# Side-chain replacements in a nanobody directed at a fibronectin type-III domain-containing protein

The target was a fibronectin type-III domain-containing protein, possibly represented here by a single domain. Its site comprised an exposed β-strand, neighbouring strands and loops, and the N-terminal segment.

Target sequence: MPAPDLEIVAGTTFGFEVTWEDGSGTQTPIDISGCAVRFQVRTGTDKLLVDCSTENGCIEVTDPATGIIAVQVKPEQTRGHYPSQWEGADYELRVYFPSGDVYSILRGRAKLLRGAIHD

Starting nanobody (VHH): QVQLVESGGGLVQPGGSLRLSCAASGILSRVIGMGWYRQAPGKQRELVARSNDDGRTDYADSVKGRFTISRDNDKSTVYLQMNSLKPEDTAVYYCNIREYYSEPNVVFHSWGQGTQVTVSS

Numbering is sequential along each chain and follows no antibody scheme; residues belong to the binder unless marked as the target's. All structures and effects reported here were predicted by a structural model and, although plausible, remain unverified by experiment.

In the starting complex, N105, V107 and H109 of CDR3 paired through their backbones with target E21, T19 and E17. Between them, V106 and F108 lay against a hydrophobic surface around target V18 and L106. Each design was made from the best so far, termed the incumbent, and compared with it.

## 1. N105→L, V106→L and F108→T

Replacing three CDR3 residues, N105→L, V106→L and F108→T, was predicted to be strongly deleterious. The design could not be placed reliably on the target. F108 had covered target P4, F16, V18 and L106, which a small, polar threonine would probably do poorly, although its effect was not isolated.

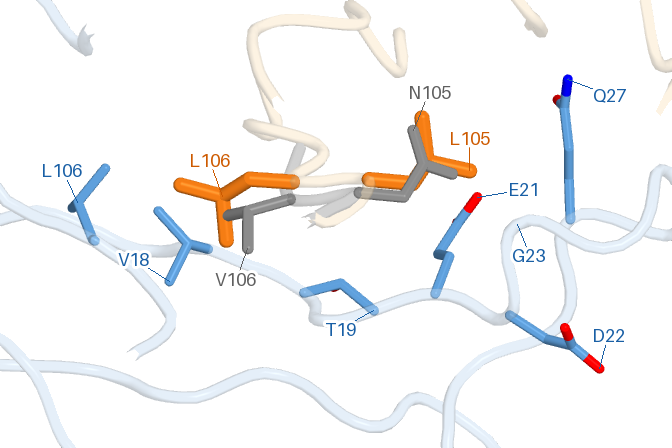
V106→L and N105→L near target V18, E21 and L106, with old side chains in gray, new ones in orange and target residues in blue. Only one of the repeated predictions is pictured each time, with dashes for its possible hydrogen bonds; the text counts only contacts that most of the models share.

## 2. Y101→W and N105→S

The CDR3 pair Y101→W and N105→S was predicted to be neutral and was not retained. Tryptophan extended the contact with target P2 and A3 to P4. Serine kept the backbone hydrogen bond to target E21 but no longer met target G23. Small gains and losses may have cancelled.

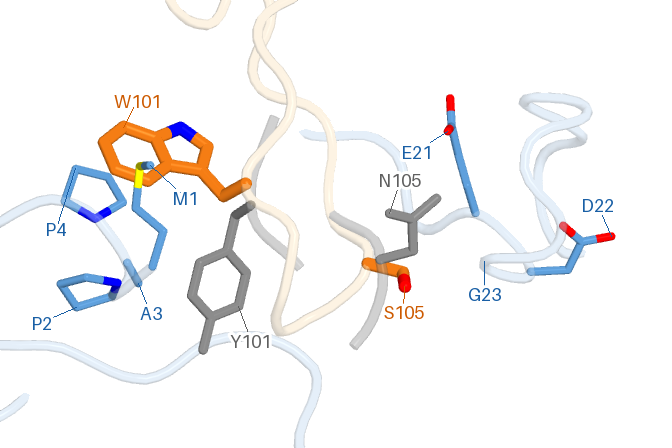
Y101→W and N105→S beside target M1–P4 and E21–G23.

## 3. P104→T and F108→W

With P104→T and F108→W in CDR3, the nanobody was predicted to bind better and became the incumbent. Proline, which cannot donate a hydrogen bond, had rested against target W20 and I105. Threonine bonded to target W20 through its backbone and to the backbone of target I105 through its hydroxyl. The larger ring system of W108 preserved the phenylalanine's contacts and also reached target L6. Either the added polar bonds or the fuller hydrophobic coverage could explain the gain.

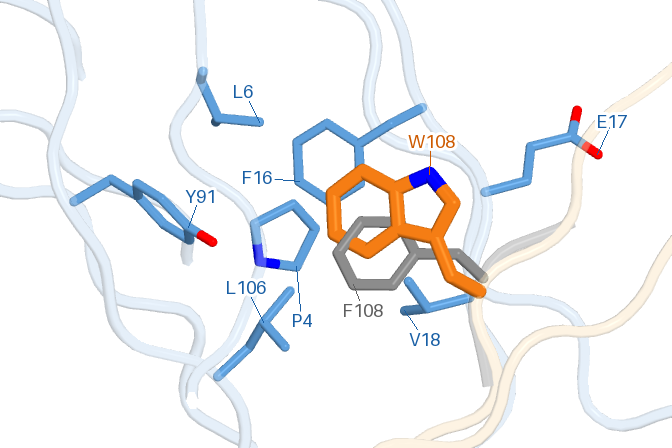
F108→W among target P4, L6, F16, V18 and L106.

## 4. L28→T, R50→F and V106→I

One replacement in each CDR, L28→T, R50→F and V106→I, left the score essentially unchanged, and the incumbent stood. Isoleucine met the same target residues as valine, T28 only grazed target M1 and P4, and position 50 still made no lasting contact. R98 lost its salt bridge to target E21 and hydrogen bond to target Q27 without evident net cost.

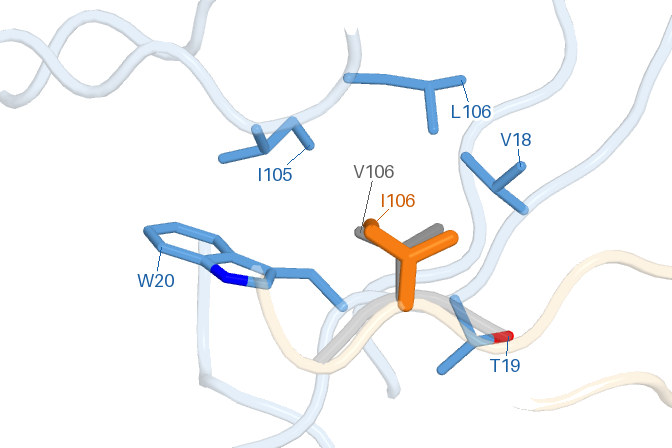
V106→I against target V18, W20, I105 and L106.

## 5. R56→K, Y101→H and N105→L

The predicted effect of R56→K in CDR2, with Y101→H and N105→L in CDR3, was negative. Lysine did not reproduce the arginine's contacts with target T26, and leucine lost the packing against target G23. Histidine exchanged packing on target P2 for a hydrogen bond to its backbone, while the bond from T104 to target W20 disappeared. Together, these losses apparently outweighed the new bond.

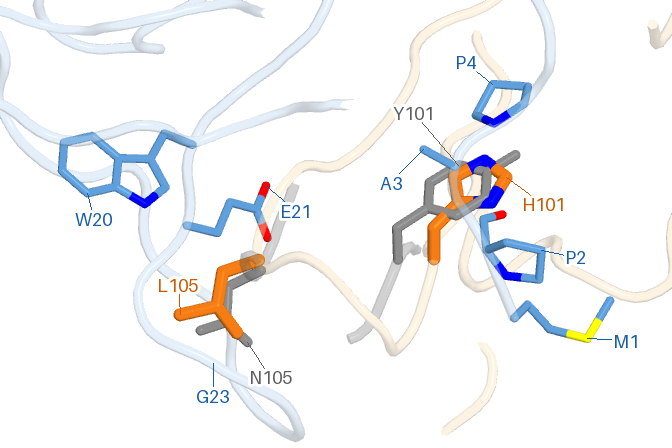
Y101→H and N105→L near target P2, A3, P4, E21 and G23.

## 6. V106→I and V107→M

Enlarging adjacent CDR3 residues through V106→I and V107→M gave a design inferior by the score. Isoleucine kept the valine's partners, and methionine reached beyond target E21 to Q27. However, R98 lost its salt bridge to target E21, and T104 its bond to target W20. The larger side chains may have disturbed their neighbours in this setting.

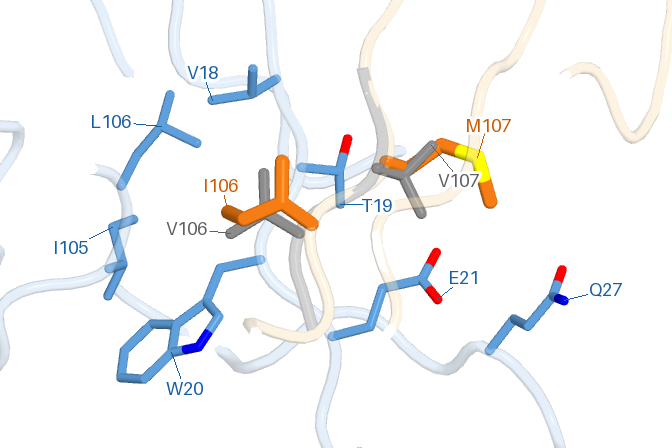
V106→I and V107→M with target V18, W20, E21 and Q27.

## 7. R30→S and R56→Q

Removing arginines from CDR1 and CDR2 by R30→S and R56→Q had no appreciable predicted effect, and neither replacement was kept. Serine still touched target M1. Glutamine gave up target T26, while R50 gained a hydrogen bond to target Q27. Both replaced arginines therefore appeared dispensable.

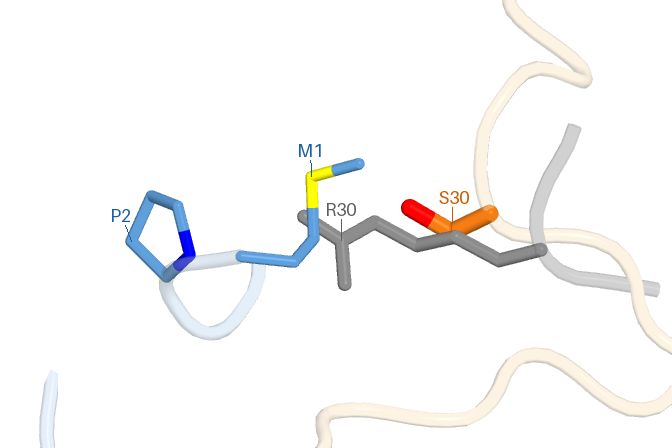
R30→S beside target M1 and P2.

## 8. R30→Y, R98→Y and H109→R

The design carrying R30→Y in CDR1 and R98→Y and H109→R in CDR3 was predicted to bind far worse. Y30 maintained contact with target M1, but Y98 engaged neither target E21 nor Q27. R109 preserved the backbone pairing yet lost the histidine's hydrogen bond to target T19 and its packing on target E17 and V18. The salt bridge from R45 to target E17 also vanished. A compact ring plausibly suited this strand better than a long cation, despite the nearby glutamate.

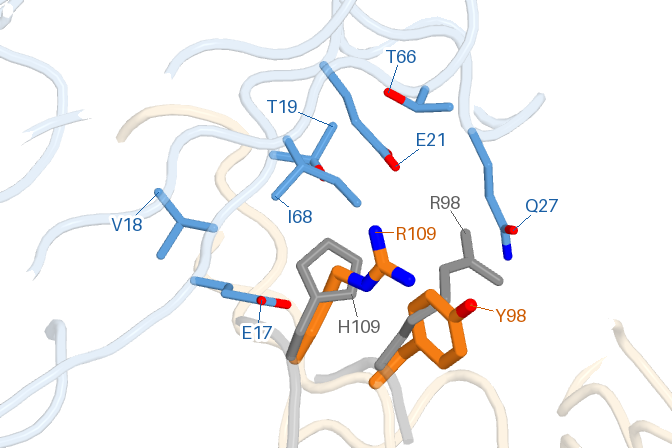
H109→R and R98→Y near target E17, V18, T19, E21 and Q27.

## 9. L28→T, S29→G and R98→E

Together, L28→T and S29→G in CDR1 and R98→E in CDR3 were predicted to be beneficial, and all were carried forward. T28 and G29 brushed the target's N-terminal segment, where their predecessors had made no stable contact. Q1 newly engaged target L6 and E7, and Y101 reached target M1.

E98 lost the arginine's interactions with target E21 and Q27, and R45 lost its salt bridge, so those losses alone were unlikely to explain design 8. The replaced residues' own contacts did not account for the improvement; a small shift towards the target's N-terminus may have contributed.

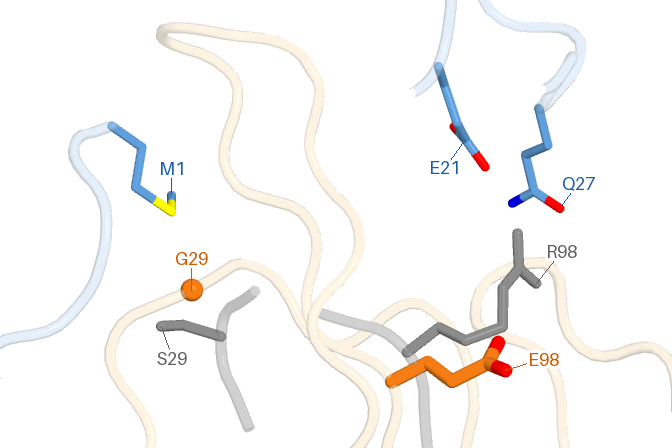
R98→E and S29→G with target M1, E21 and Q27.

## 10. T28→L, Y101→F and T104→S

Reversing a CDR1 change with T28→L, alongside Y101→F and T104→S, had a negative predicted effect. Leucine rested on target P4, and phenylalanine retained the tyrosine's partners. Serine still bonded to the backbone of target I105 but lost the packing there and the bond to target W20, suggesting that threonine's methyl group helped seat the loop. Nearby, S102 lost its backbone pairing with target M1, and E103 its salt bridge to target R107.

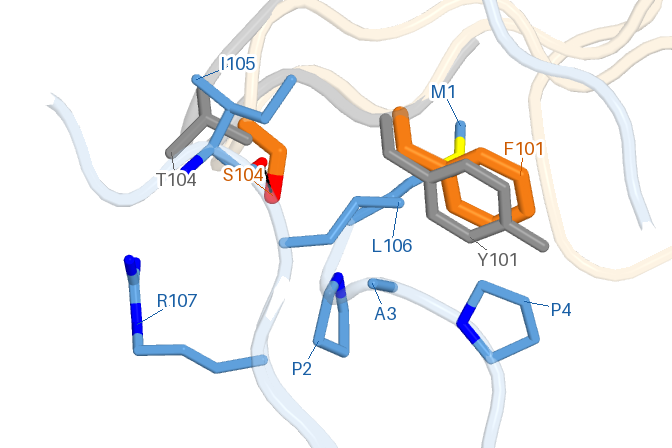
Y101→F and T104→S beside target M1–P4 and I105–R107.

## 11. N52→T and V106→I

By the score, N52→T in CDR2 with V106→I in CDR3 was comparable to the incumbent, which was retained. Neither residue at position 52 engaged the target consistently. Isoleucine added contact with target W20, which the valine lacked in this incumbent, but the extra carbon seemed merely tolerated.

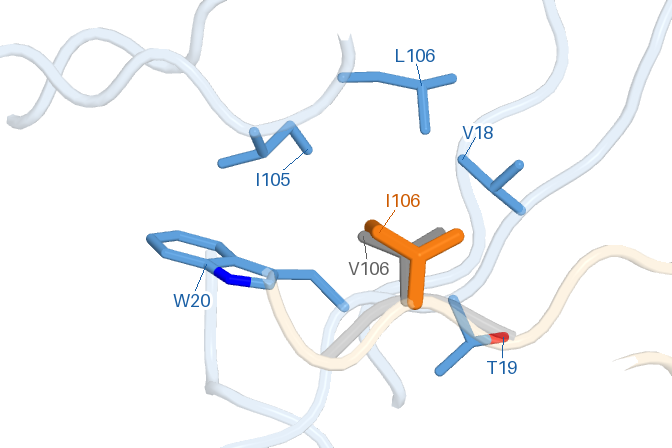
V106→I among target V18, W20, I105 and L106.

## 12. R50→F, N52→T and V107→M

Combining R50→F and N52→T in CDR2 with V107→M in CDR3 produced a design superior by the score, and it became the incumbent. Neither CDR2 position made persistent target contact before or after. Methionine kept the backbone bond to target T19 and spanned target E21 and Q27, while H109 gained a hydrogen bond to the backbone of target T19.

The same methionine had been part of the inferior design 6, when position 98 was still arginine. Removal of that arginine may have freed space beside target E21 and Q27, although an indirect contribution from CDR2 could not be excluded.

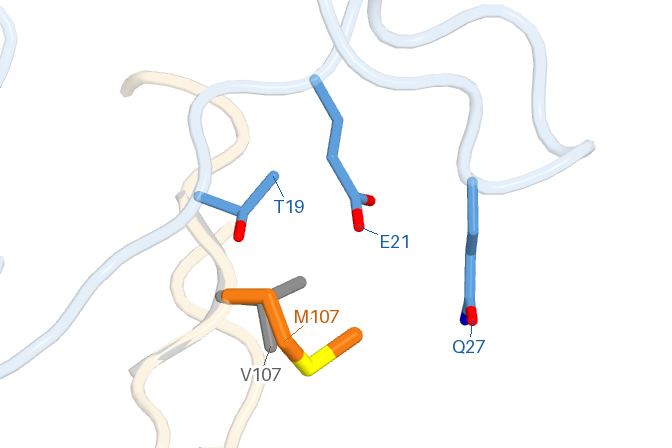
V107→M beside target T19, E21 and Q27.

## 13. Y101→N, W108→Y and H109→N

The predicted effect of Y101→N, W108→Y and H109→N, all in CDR3, was strongly negative. No dependable binding geometry emerged. The original rings had covered target M1–P4, the hydrophobic patch around target F16, and the strand at target E17–T19. Smaller, more polar residues presumably weakened several of these contacts at once.

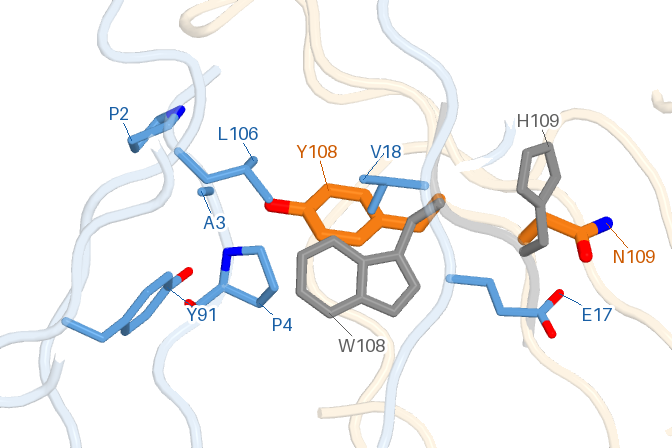
H109→N and W108→Y, superimposed on the incumbent's pose, near target P4, E17, V18 and L106.

## 14. T104→S, M107→V and W108→F

Shrinking three CDR3 side chains by T104→S, M107→V and W108→F made the design markedly inferior by the score. Serine lost the threonine's hydrogen bonds and made only glancing contacts, valine fell short of target Q27, and phenylalanine no longer reached target L6. The result agreed with designs 3, 10 and 12 without revealing which loss mattered most.

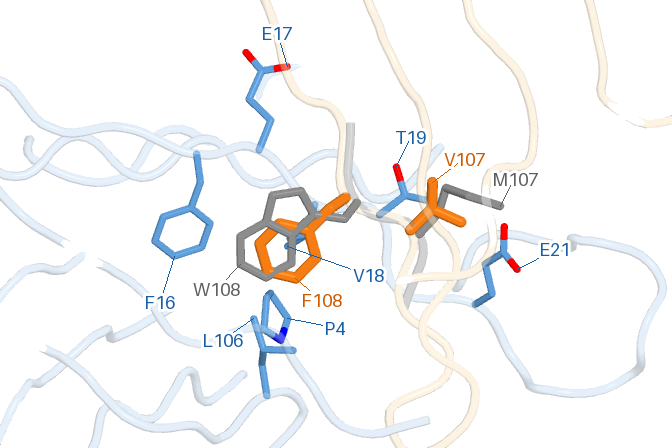
W108→F and M107→V with target P4, F16, V18, T19 and E21.

## 15. E103→W and V106→Q

Much worse binding was predicted after E103→W and V106→Q in CDR3. The complex could not be modelled with confidence. E103 had paired with the backbone of target M1 and touched target P2, while V106 had sat against target V18, I105 and L106. Burying a polar amide among those aliphatic residues was probably costly, though the bulky tryptophan may also have interfered.

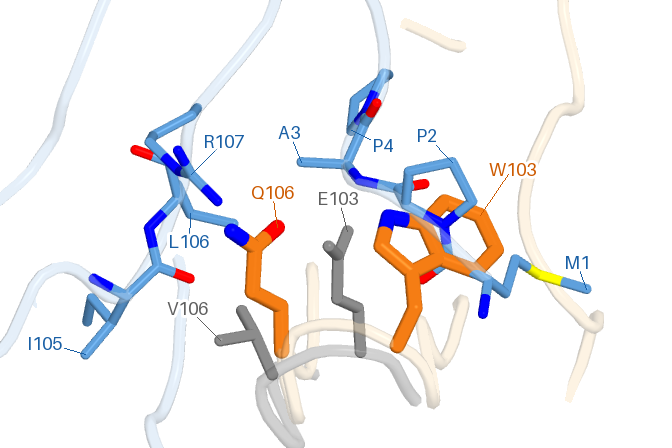
V106→Q and E103→W, overlaid on the incumbent's pose, near target M1, P2, I105 and L106.

## 16. V106→F and M107→T

The neighbouring replacements V106→F and M107→T were predicted to be deleterious. Phenylalanine contacted target A3 in place of target I105, and W108 lost its packing against target L106, which suggested crowding between the rings. Threonine formed a hydrogen bond to target E21 but surrendered the methionine's packing across target E21 and Q27.

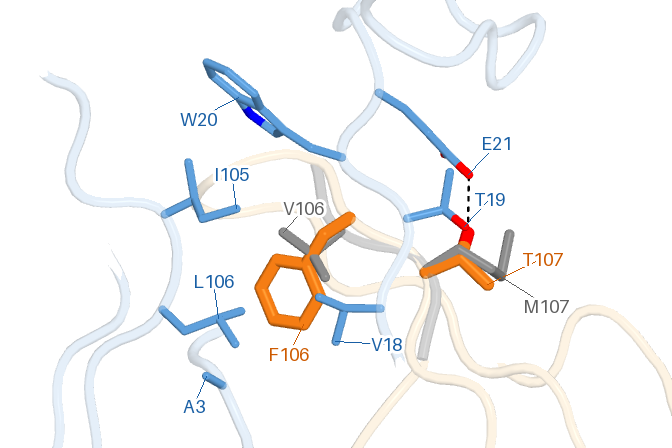
V106→F and M107→T among target A3, V18, E21, I105 and L106.

## 17. S102→I, V106→A and H109→L

With S102→I, V106→A and H109→L in CDR3, the design was far inferior by the score. Its position on the target was uncertain, so new contacts could not be assigned. Isoleucine and leucine lack the polar groups through which S102 and H109 had bonded to target M1 and T19, and alanine probably underfilled the valine's site.

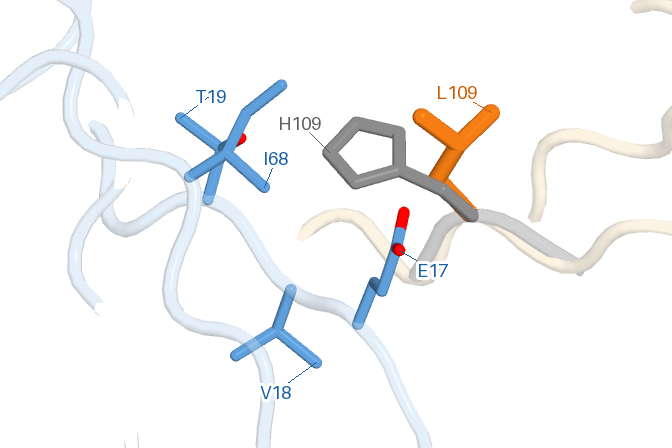
H109→L, placed on the incumbent's pose, beside target E17, V18, T19 and I68.

## 18. T28→E, N105→D and M107→K

Introducing charges through T28→E in CDR1 and N105→D and M107→K in CDR3 had a large negative predicted effect. No reliable complex was obtained. Aspartate may have been repelled by target E21 and D22, and lysine may have substituted poorly for the methionine lying over target E21 and Q27. T28 had only skimmed the target, leaving the glutamate's role unclear.

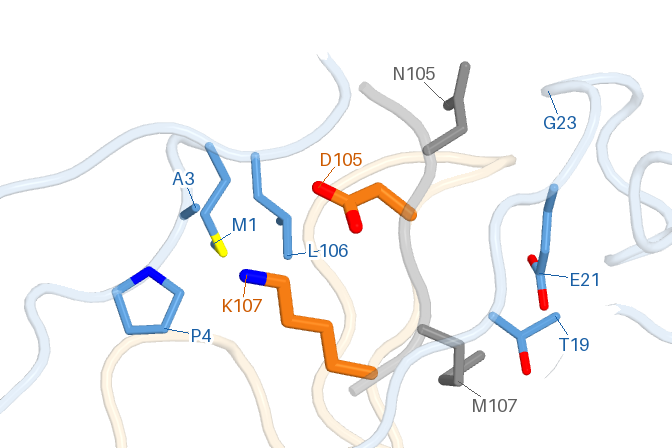
M107→K and N105→D, mapped onto the incumbent's pose, near target T19, E21 and G23.

## The final design and the preferences of the site

Design 12 was the best overall. It carried L28→T, S29→G, R50→F, N52→T, R98→E, P104→T, V107→M and F108→W, had a confidently modelled interface, and was predicted to bind far better than the starting nanobody.

Final sequence: QVQLVESGGGLVQPGGSLRLSCAASGITGRVIGMGWYRQAPGKQRELVAFSTDDGRTDYADSVKGRFTISRDNDKSTVYLQMNSLKPEDTAVYYCNIEEYYSETNVMWHSWGQGTQVTVSS

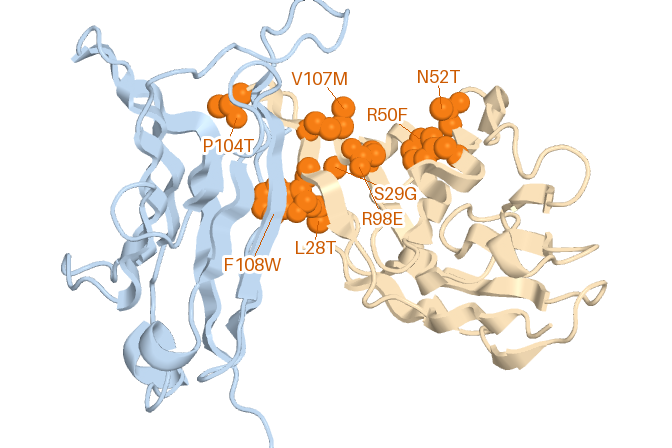
The final complex, with the target in pale blue, the binder in pale orange and side chains differing from the start as orange spheres.

The predictions favored an interface carried by CDR3 residues 101–109, paired through the backbone with target E17–E21 and supported by framework residues Q1 and W111. On the hydrophobic side, they favored tryptophan at 108, valine or isoleucine at 106, and threonine at 104. Along the strand, they favored histidine at 109, asparagine or serine at 105 and, once R98 had been replaced, methionine at 107. The target's N-terminal segment was suited by a large aromatic residue at 101 and serine at 102.

Salt bridges from R45 and R98 appeared dispensable. The predictions argued against smaller residues at 104 or 108, polar, very small or aromatic residues at 106, replacement of H109, and new charges at 105 and 107. Because every design combined replacements, these positional preferences remained inferences.